Fitting an antibody to an acyl carrier protein

How do you grip a surface where greasy side chains sit right beside charges of both signs? Covering nonpolar groups usually pays, but covering a charge without giving it a partner can be costly. That is the problem posed by this patch of helices and loops on an acyl carrier protein from Actinomycetes. All structures and binding effects here are computed, not measured.

The target: MDKTELRLDELKRIMRECGAEDAAGLDGDVLDVPFKELGLDSLAVMEIGARVERDYGVEMPDDVMDKLQTPRETLDFVNHRLPAA

The starting antibody Fv: VH: QVQLVQSGAEVKKPGASVKVSCKASGYTFTDYAMHWVRQAPGQGLEWIGWILLPSVFTYYNQKFKNRVTMTRDTSTSTAYMELSRLRSEDTAVYYCAREGKSGGDNIRGLDIWGQGTTLTVSS VL: DIQMTQSPSSLSASVGDRVTITCKASQSVNFRGVNLLNWYQQKPGKAPKLLIYAASNLQSGVPSRFSGSGSGTDFTLTISPVQAEDFATYYCQQGNYDPYTFGAGTKLELK

This is the structural model for those sequences.
Amino acid sequence: MDKTELRLDELKRIMRECGAEDAAGLDGDVLDVPFKELGLDSLAVMEIGARVERDYGVEMPDDVMDKLQTPRETLDFVNHRLPAA
Amino acid sequence: QVQLVQSGAEVKKPGASVKVSCKASGYTFTDYAMHWVRQAPGQGLEWIGWILLPSVFTYYNQKFKNRVTMTRDTSTSTAYMELSRLRSEDTAVYYCAREGKSGGDNIRGLDIWGQGTTLTVSS
Amino acid sequence: DIQMTQSPSSLSASVGDRVTITCKASQSVNFRGVNLLNWYQQKPGKAPKLLIYAASNLQSGVPSRFSGSGSGTDFTLTISPVQAEDFATYYCQQGNYDPYTFGAGTKLELK
């Protein structure tokens, strides 16, 4: 378990688990693709946030969750919030 | 050497907008978050917000949420802060500041500061 | 928002003195064993300068007469011995929660 950095492959796995009905679109380059274009509705995105918060200990405030639209934004925010050792 | 160089002093009337620039040099611009902090005359430091530079993801202090916009130009390694609908209470020195790292990890502290940009808002 | 209460608001000291400044956070600023509490020095007309990060780590180029300690909510900056160039205003700042917040400052003056 890599708890010191959220990687794209780990985020993709979380995305599949939280909204996996049609996950085939996640196999490509999805960094800048909005979650809703990846088949993930608002509930799925909130579940992704809750999963990340639980696994990495990074607070995901409601106003941040409302702004997160892409995998890149999610990785950038989470990894910014993971503090120095 | 690592430095942040800000645009010059501004004098504005109430209701106007100001855009302050902050040019970074001596480091990889997009590897570090940029913050903006202001200081009114005789007062302490007030945090305005940060911008994450690869994604342009921003977080603003709610006090400024509807009046501030932070942007950047990666080709010139320059961050910008625009404050609109100015009022006399916005008179302050505005600083850009880089969030530092230790051993590759963010320290959540501001290790390099620009020289400051003085904004005066008066009728 | 996390409130940062700094005390005293000002103090006077002589060169050679030992000075202690305190900072109290309204909530713990400890994240996964790291206290995200920083100290800055600011002289009139100048930008703040980072002195101490993560409660106790000395920033590069900062003299060892500056030290930081504390954990959770209670933190201390110590200057010993005070030098002529140390008369300035000192700020604590937490980075564990958005918005980042600063203490109101402590002005260290020559006695």

Antibody residues are labelled heavy or light, and all others belong to the target. Numbering runs sequentially along each chain rather than following an antibody scheme. Each candidate is made from the running best and compared with it.

1. The predicted grip of the heavy arginine 108 to leucine candidate tightens. In CDR-H3, the arginine hydrogen-bonds to the backbone of target Arg81 but brings two positive charges close together. Leucine gives up that bond and nestles against His80, Arg81 and Pro83, so relief from repulsion and broader packing probably both help. This becomes the running best.

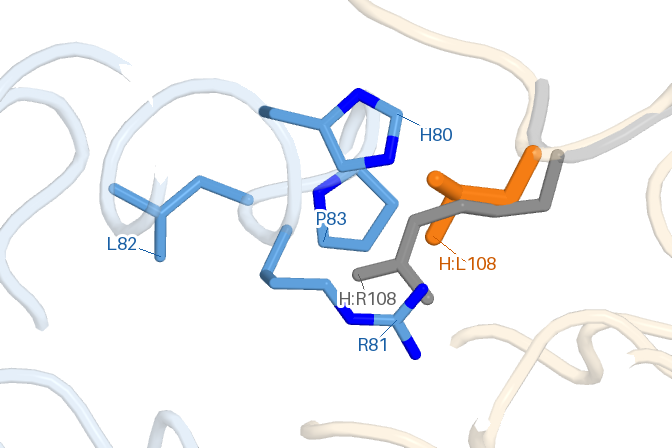
Heavy arginine 108 (gray) to leucine (orange), with target His80, Arg81, Leu82 and Pro83 in blue. In every panel, a dashed line is a polar contact in that particular model; a bond that most other predictions lack is treated as absent in the text.

2. With light phenylalanine 31 to proline and light tyrosine 97 to glutamine, the modelled complex seems more loosely bound. The CDR-L1 phenylalanine covers Gly57, Val58, Leu82 and Pro83, whereas proline only grazes Gly57. Light position 97 makes little contact either way, so the lost phenylalanine ring is the likelier cause.

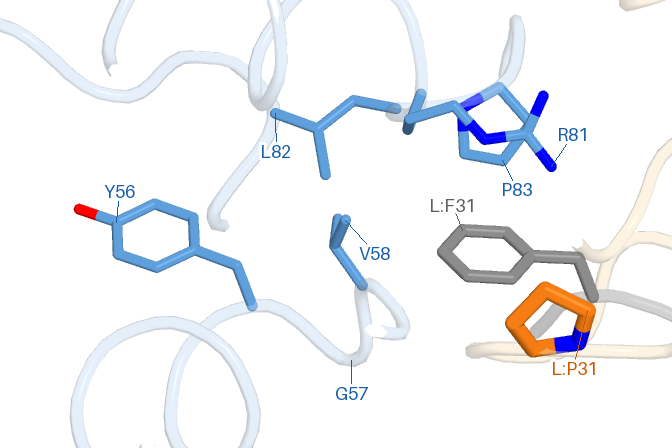
Light phenylalanine 31 to proline, with target Gly57, Val58, Leu82 and Pro83.

3. The candidate with heavy alanine 33 to threonine and heavy threonine 58 to aspartate is a worse predicted binder than the running best. The new threonine hydrogen-bonds to His80, and the aspartate turns a hydrogen bond with Lys67 into a salt bridge. However, CDR-H2 loses some packing against Glu73, Asp76 and Phe77, which may outweigh those polar gains.

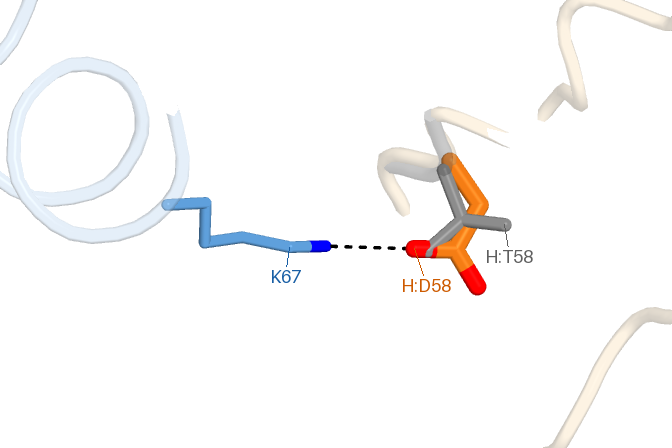
Heavy threonine 58 to aspartate, with target Lys67.

4. Two edits are made: heavy phenylalanine 57 to leucine and light glycine 95 to lysine. Predicted binding declines. The CDR-H2 ring spans Val64, Lys67, Leu68, Glu73 and Phe77, while the smaller leucine misses Val64 and Glu73. Light position 95 keeps its backbone bond to Arg81, but heavy Asn106 loses contacts with Asn79 and His80. Either edit could be responsible.

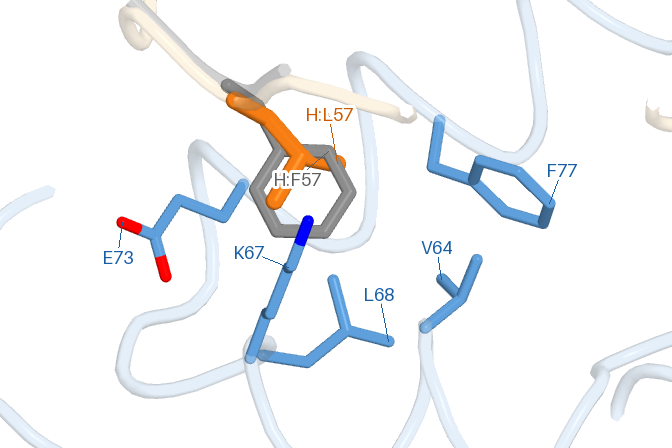
Heavy phenylalanine 57 to leucine, with target Val64, Lys67, Leu68, Glu73 and Phe77.

5. Our model estimates that heavy proline 54 to serine with light arginine 32 to leucine greatly diminishes binding. Beforehand, the proline rests on Asp76, and the arginine touches Asp2 and hydrogen-bonds to the backbones of Lys3 and Tyr56. The candidate cannot be placed reliably on the target, so its contacts offer no explanation.

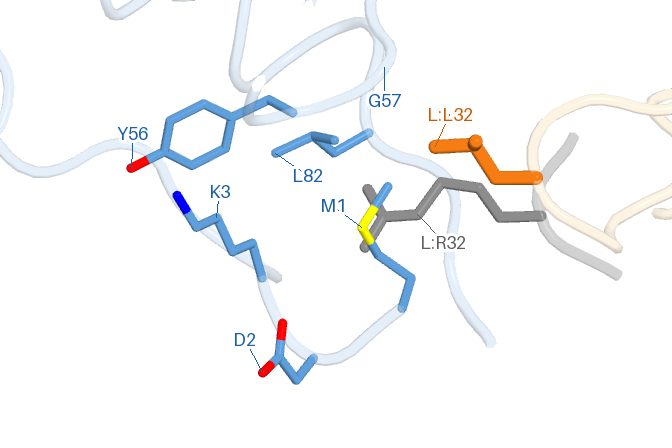
Light arginine 32 to leucine, with target Asp2, Lys3 and Tyr56.

6. Computed binding by the candidate with heavy aspartate 105 to threonine and light arginine 32 to glutamine surpasses that of the running best. Threonine keeps the aspartate's packing against Ala84 and adds a hydrogen bond to that residue's backbone. Glutamine holds the Tyr56 backbone but lets go of Asp2 and Lys3. Both edits carry forward, though this comparison cannot divide the credit.

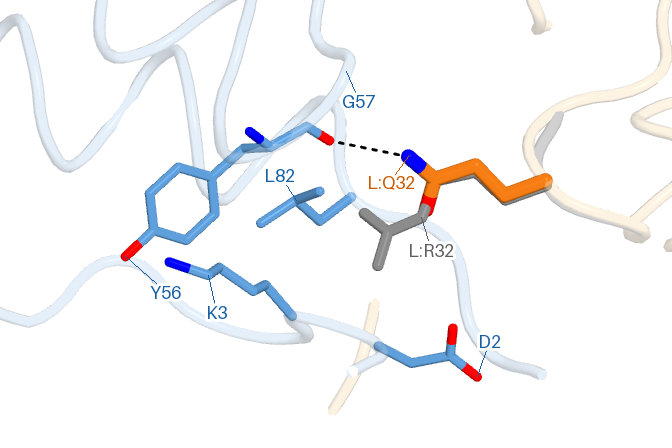
Light arginine 32 to glutamine, with target Asp2, Lys3 and Tyr56.

7. The predicted grip of the candidate with heavy phenylalanine 57 to tyrosine and light aspartate 98 to glutamine loosens. Tyrosine retains only Leu68 and Phe77 from the old ring's partners, perhaps because its hydroxyl is hard to accommodate. In CDR-L3, neutral glutamine forfeits the salt bridge to Arg81. Both losses could matter.

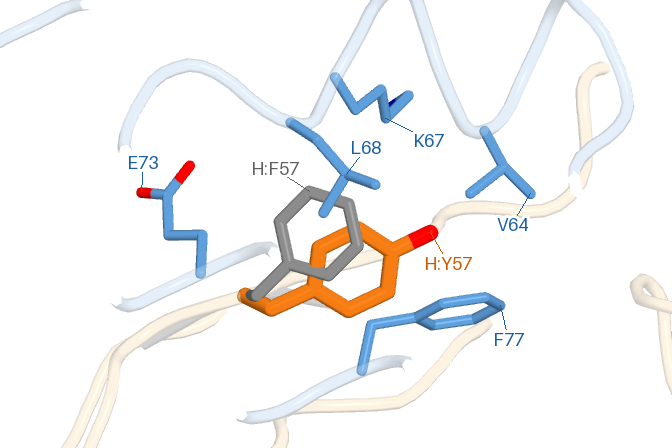
Heavy phenylalanine 57 to tyrosine, with target Val64, Lys67, Leu68, Glu73 and Phe77.

8. With heavy leucine 52 to serine and heavy glutamate 99 to tyrosine, the modelled complex seems far more loosely bound. Serine gains a hydrogen bond to Asp76 but lacks leucine's reach to Phe77 and His80. Tyrosine leans on His80 where glutamate offers a hydrogen bond. The antibody also shifts on the target and sheds other contacts, suggesting a wider disruption.

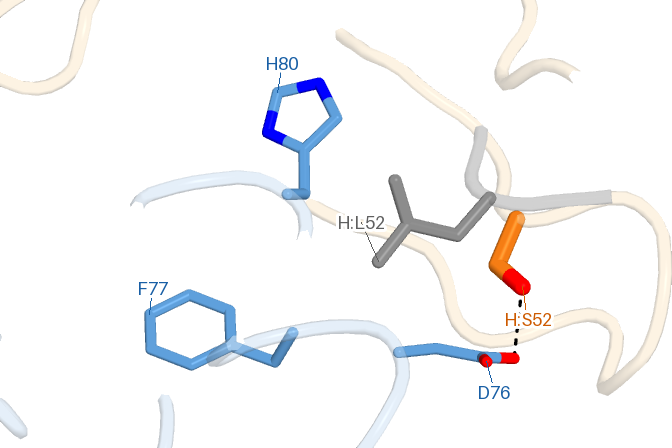
Heavy leucine 52 to serine, with target Asp76, Phe77 and His80.

9. The candidate with light phenylalanine 31 to isoleucine and light tyrosine 100 to phenylalanine is a much worse predicted binder than the running best. Isoleucine keeps Gly57, Val58 and Pro83 but misses Leu82, while light Phe100 makes closer contact with Arg81. Heavy Leu52 also slips off Phe77. These modest differences do not readily explain so large a drop.

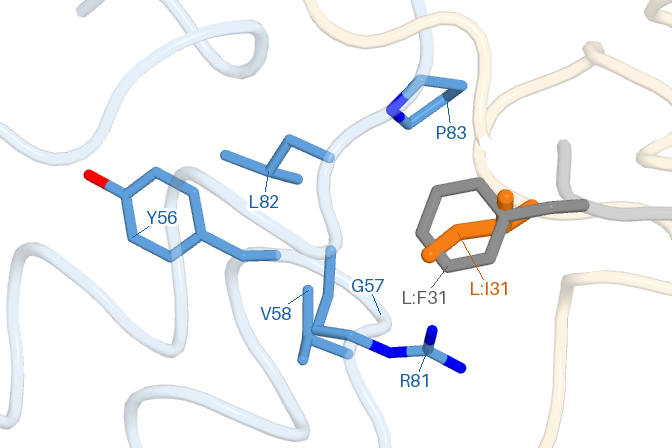
Light phenylalanine 31 to isoleucine, with target Gly57, Val58, Leu82 and Pro83.

10. One edit is made: light glutamine 32 back to arginine. Predicted binding is about unchanged. Arginine keeps the Tyr56 bond, regains the Lys3 backbone and forms a salt bridge with Asp2, but the cost of dehydrating and ordering it may cancel those gains. Glutamine stays, and the tie points to heavy Thr105 as the source of candidate 6's improvement.

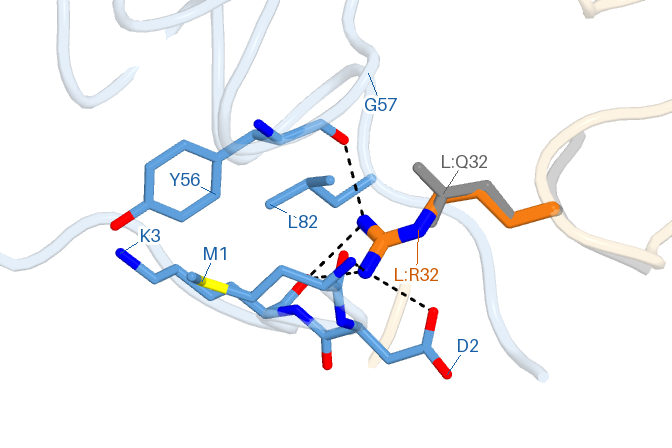
Light glutamine 32 to arginine, with target Asp2, Lys3 and Tyr56.

11. Our model estimates that heavy proline 54 to leucine with light aspartate 98 to serine sharply diminishes binding. Leucine hardly reaches Asp76, the proline's partner, and serine loses the salt bridge to Arg81. Heavy Glu99 pairs with that arginine instead, while CDR-H2 loses packing at Arg72, Glu73 and His80. The substitute bridge apparently cannot compensate.

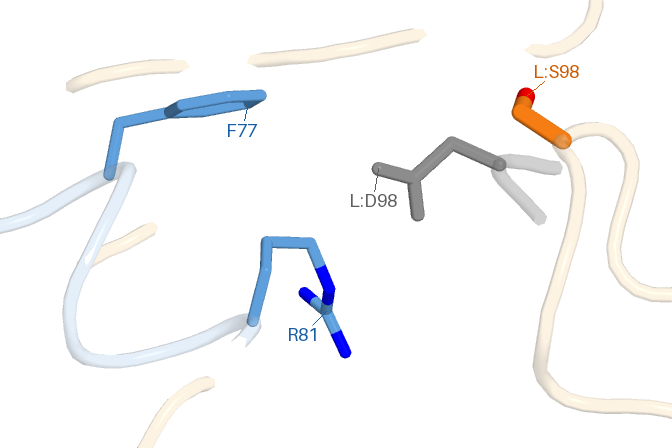
Light aspartate 98 to serine, with target Phe77 and Arg81.

12. Computed binding by the light leucine 36 to histidine candidate trails far behind that of the running best. This CDR-L1 leucine lies against Pro83, a match of two nonpolar surfaces. No dependable arrangement emerges with histidine, so we can only infer that a rigid, polar ring suits the spot poorly.

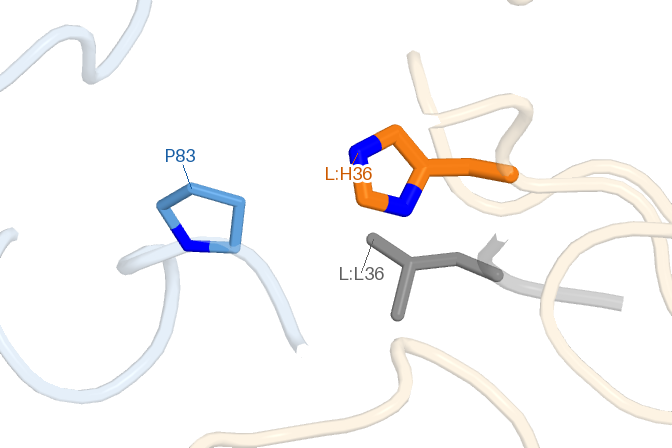
Light leucine 36 to histidine, with target Pro83.

13. The predicted grip of the candidate with heavy proline 54 to asparagine and light leucine 36 to tryptophan loosens greatly. The original residues touch Asp76 and Pro83 respectively, and the new complex is too uncertain to read. Tryptophan may be too bulky, or losing proline may make CDR-H2 too flexible.

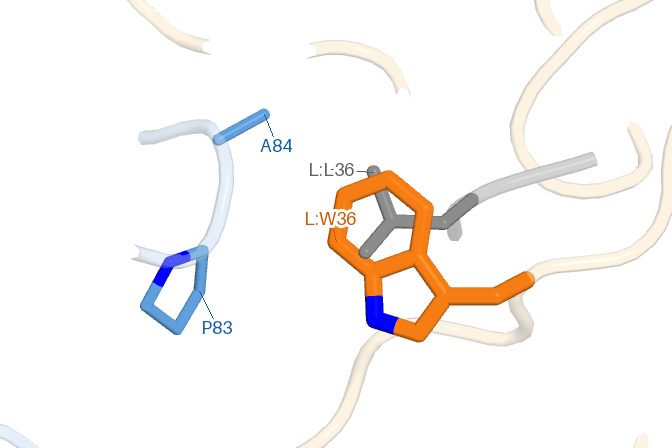
Light leucine 36 to tryptophan, with target Pro83 and Ala84.

14. With heavy leucine 52 to histidine, the modelled complex seems much more loosely bound. Leucine fits against Asp76, Phe77 and His80, whereas the histidine candidate finds no convincing position on the target. Together with candidate 8, this suggests that the spot favors a nonpolar side chain.

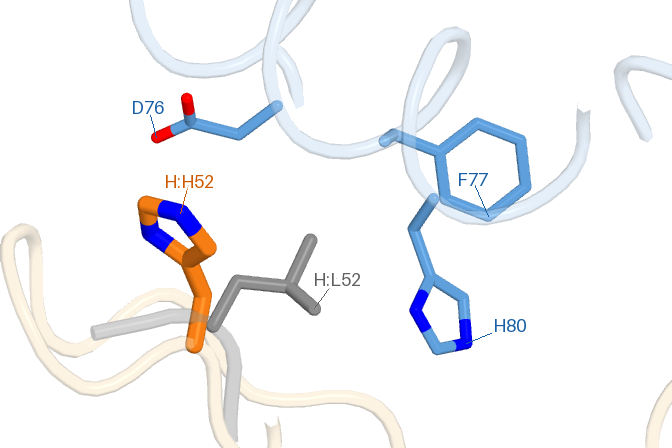
Heavy leucine 52 to histidine, with target Asp76, Phe77 and His80.

15. The candidate with heavy alanine 33 to arginine and light glutamine 32 to arginine is a far worse predicted binder than the running best. Its structure is unreliable, but the light edit alone is neutral in candidate 10, which implicates the heavy one. The CDR-H1 alanine just brushes His80, and there may be no room for a long, charged replacement.

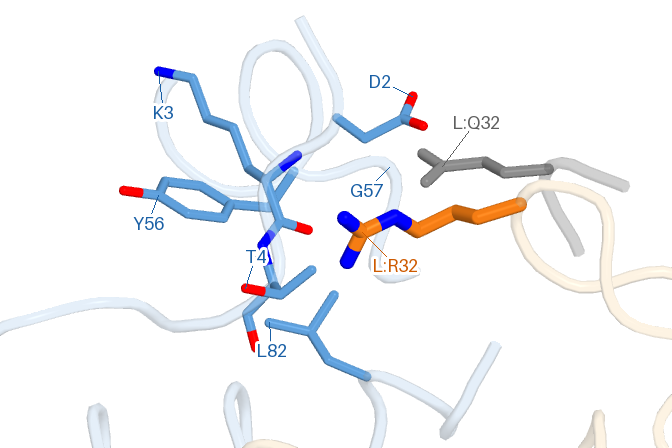
Light glutamine 32 to arginine, overlaid on the earlier design's pose, with target Asp2, Lys3 and Tyr56.

16. Two edits are made: heavy leucine 108 to lysine and light glutamine 32 to leucine. The predicted outcome is a decline in binding. Lysine hydrogen-bonds to His80 but sacrifices packing and returns a positive charge beside Arg81, echoing the starting arginine. Light Leu32 cannot keep the side-chain bond to the Tyr56 backbone, so both edits may contribute.

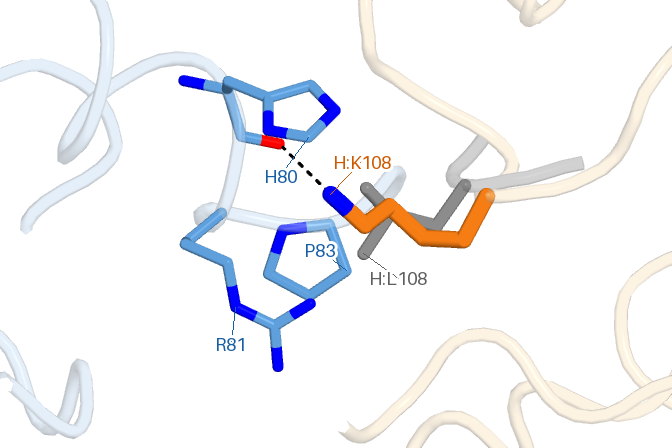
Heavy leucine 108 to lysine, with target His80, Arg81 and Pro83.

17. Our model estimates that light leucine 36 to aspartate with light glycine 95 to arginine severely diminishes binding. Beforehand, leucine covers Pro83 and the glycine backbone hydrogen-bonds to Arg81. The new contacts cannot be trusted, but a carboxylate against proline and an arginine near another arginine are both plausible liabilities.

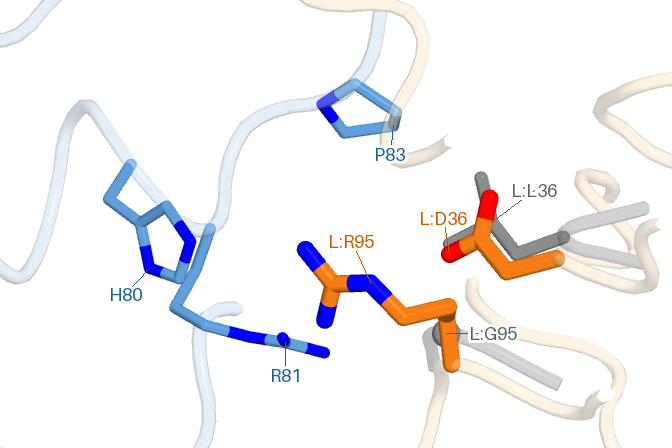
Light glycine 95 to arginine and light leucine 36 to aspartate, overlaid on the earlier design's pose, with target His80, Arg81 and Pro83.

18. Computed binding by the candidate with heavy threonine 105 to asparagine and light tyrosine 97 to histidine surpasses that of the running best. Asparagine trades the Ala84 backbone bond for bonds to the backbones of Thr4 and Leu82, and rests against Pro83 and Ala84. Histidine hydrogen-bonds to Glu59, which tyrosine merely leans on. Either polar match could explain the gain, and both edits are kept.

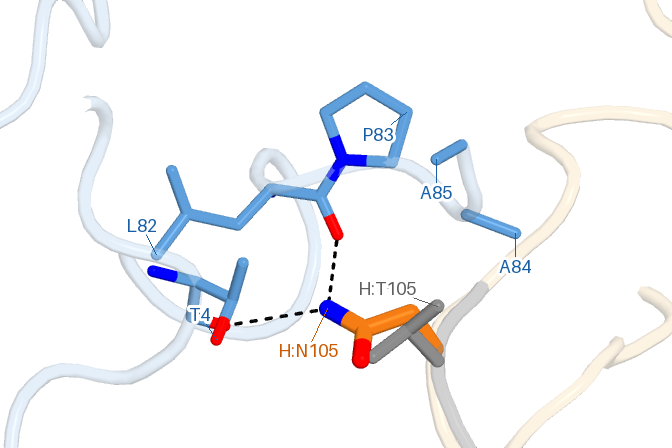
Heavy threonine 105 to asparagine, with target Thr4, Leu82, Pro83 and Ala84.

Candidate 18 is the best overall, with a confidently modelled interface and far better predicted binding than the start. It differs from the start at heavy Asn105, heavy Leu108, light Gln32 and light His97.

Its sequence: VH: QVQLVQSGAEVKKPGASVKVSCKASGYTFTDYAMHWVRQAPGQGLEWIGWILLPSVFTYYNQKFKNRVTMTRDTSTSTAYMELSRLRSEDTAVYYCAREGKSGGNNILGLDIWGQGTTLTVSS VL: DIQMTQSPSSLSASVGDRVTITCKASQSVNFQGVNLLNWYQQKPGKAPKLLIYAASNLQSGVPSRFSGSGSGTDFTLTISPVQAEDFATYYCQQGNHDPYTFGAGTKLELK

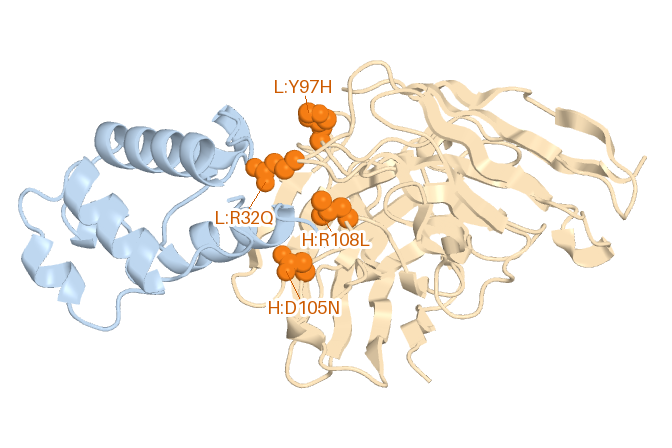
The final complex, with the target pale blue, the antibody pale orange and side chains that differ from the start as orange spheres.

So what does this target want? Along its helices, the predictions favor closely fitted nonpolar side chains: heavy Leu52 and heavy Phe57 join heavy Trp50 around Phe77, with heavy Pro54 beside Asp76. Around Pro83, they favor light Phe31, light Leu36 and heavy Leu108. Single edits support the three leucines, while the evidence for the phenylalanines and proline comes from paired edits.

Among polar groups, the favored design offers light Asp98 to Arg81, heavy Glu99 to His80 and light His97 to Glu59, with a small, neutral hydrogen-bonding residue at heavy position 105 facing the target's backbone. Light position 32 accepts glutamine or arginine about equally. The predictions argue against positive charge beside Arg81, bulk at heavy position 33 and polar replacements for the leucines. An extra hydrogen bond or salt bridge does not guarantee a predicted gain, especially when packing is lost along the way.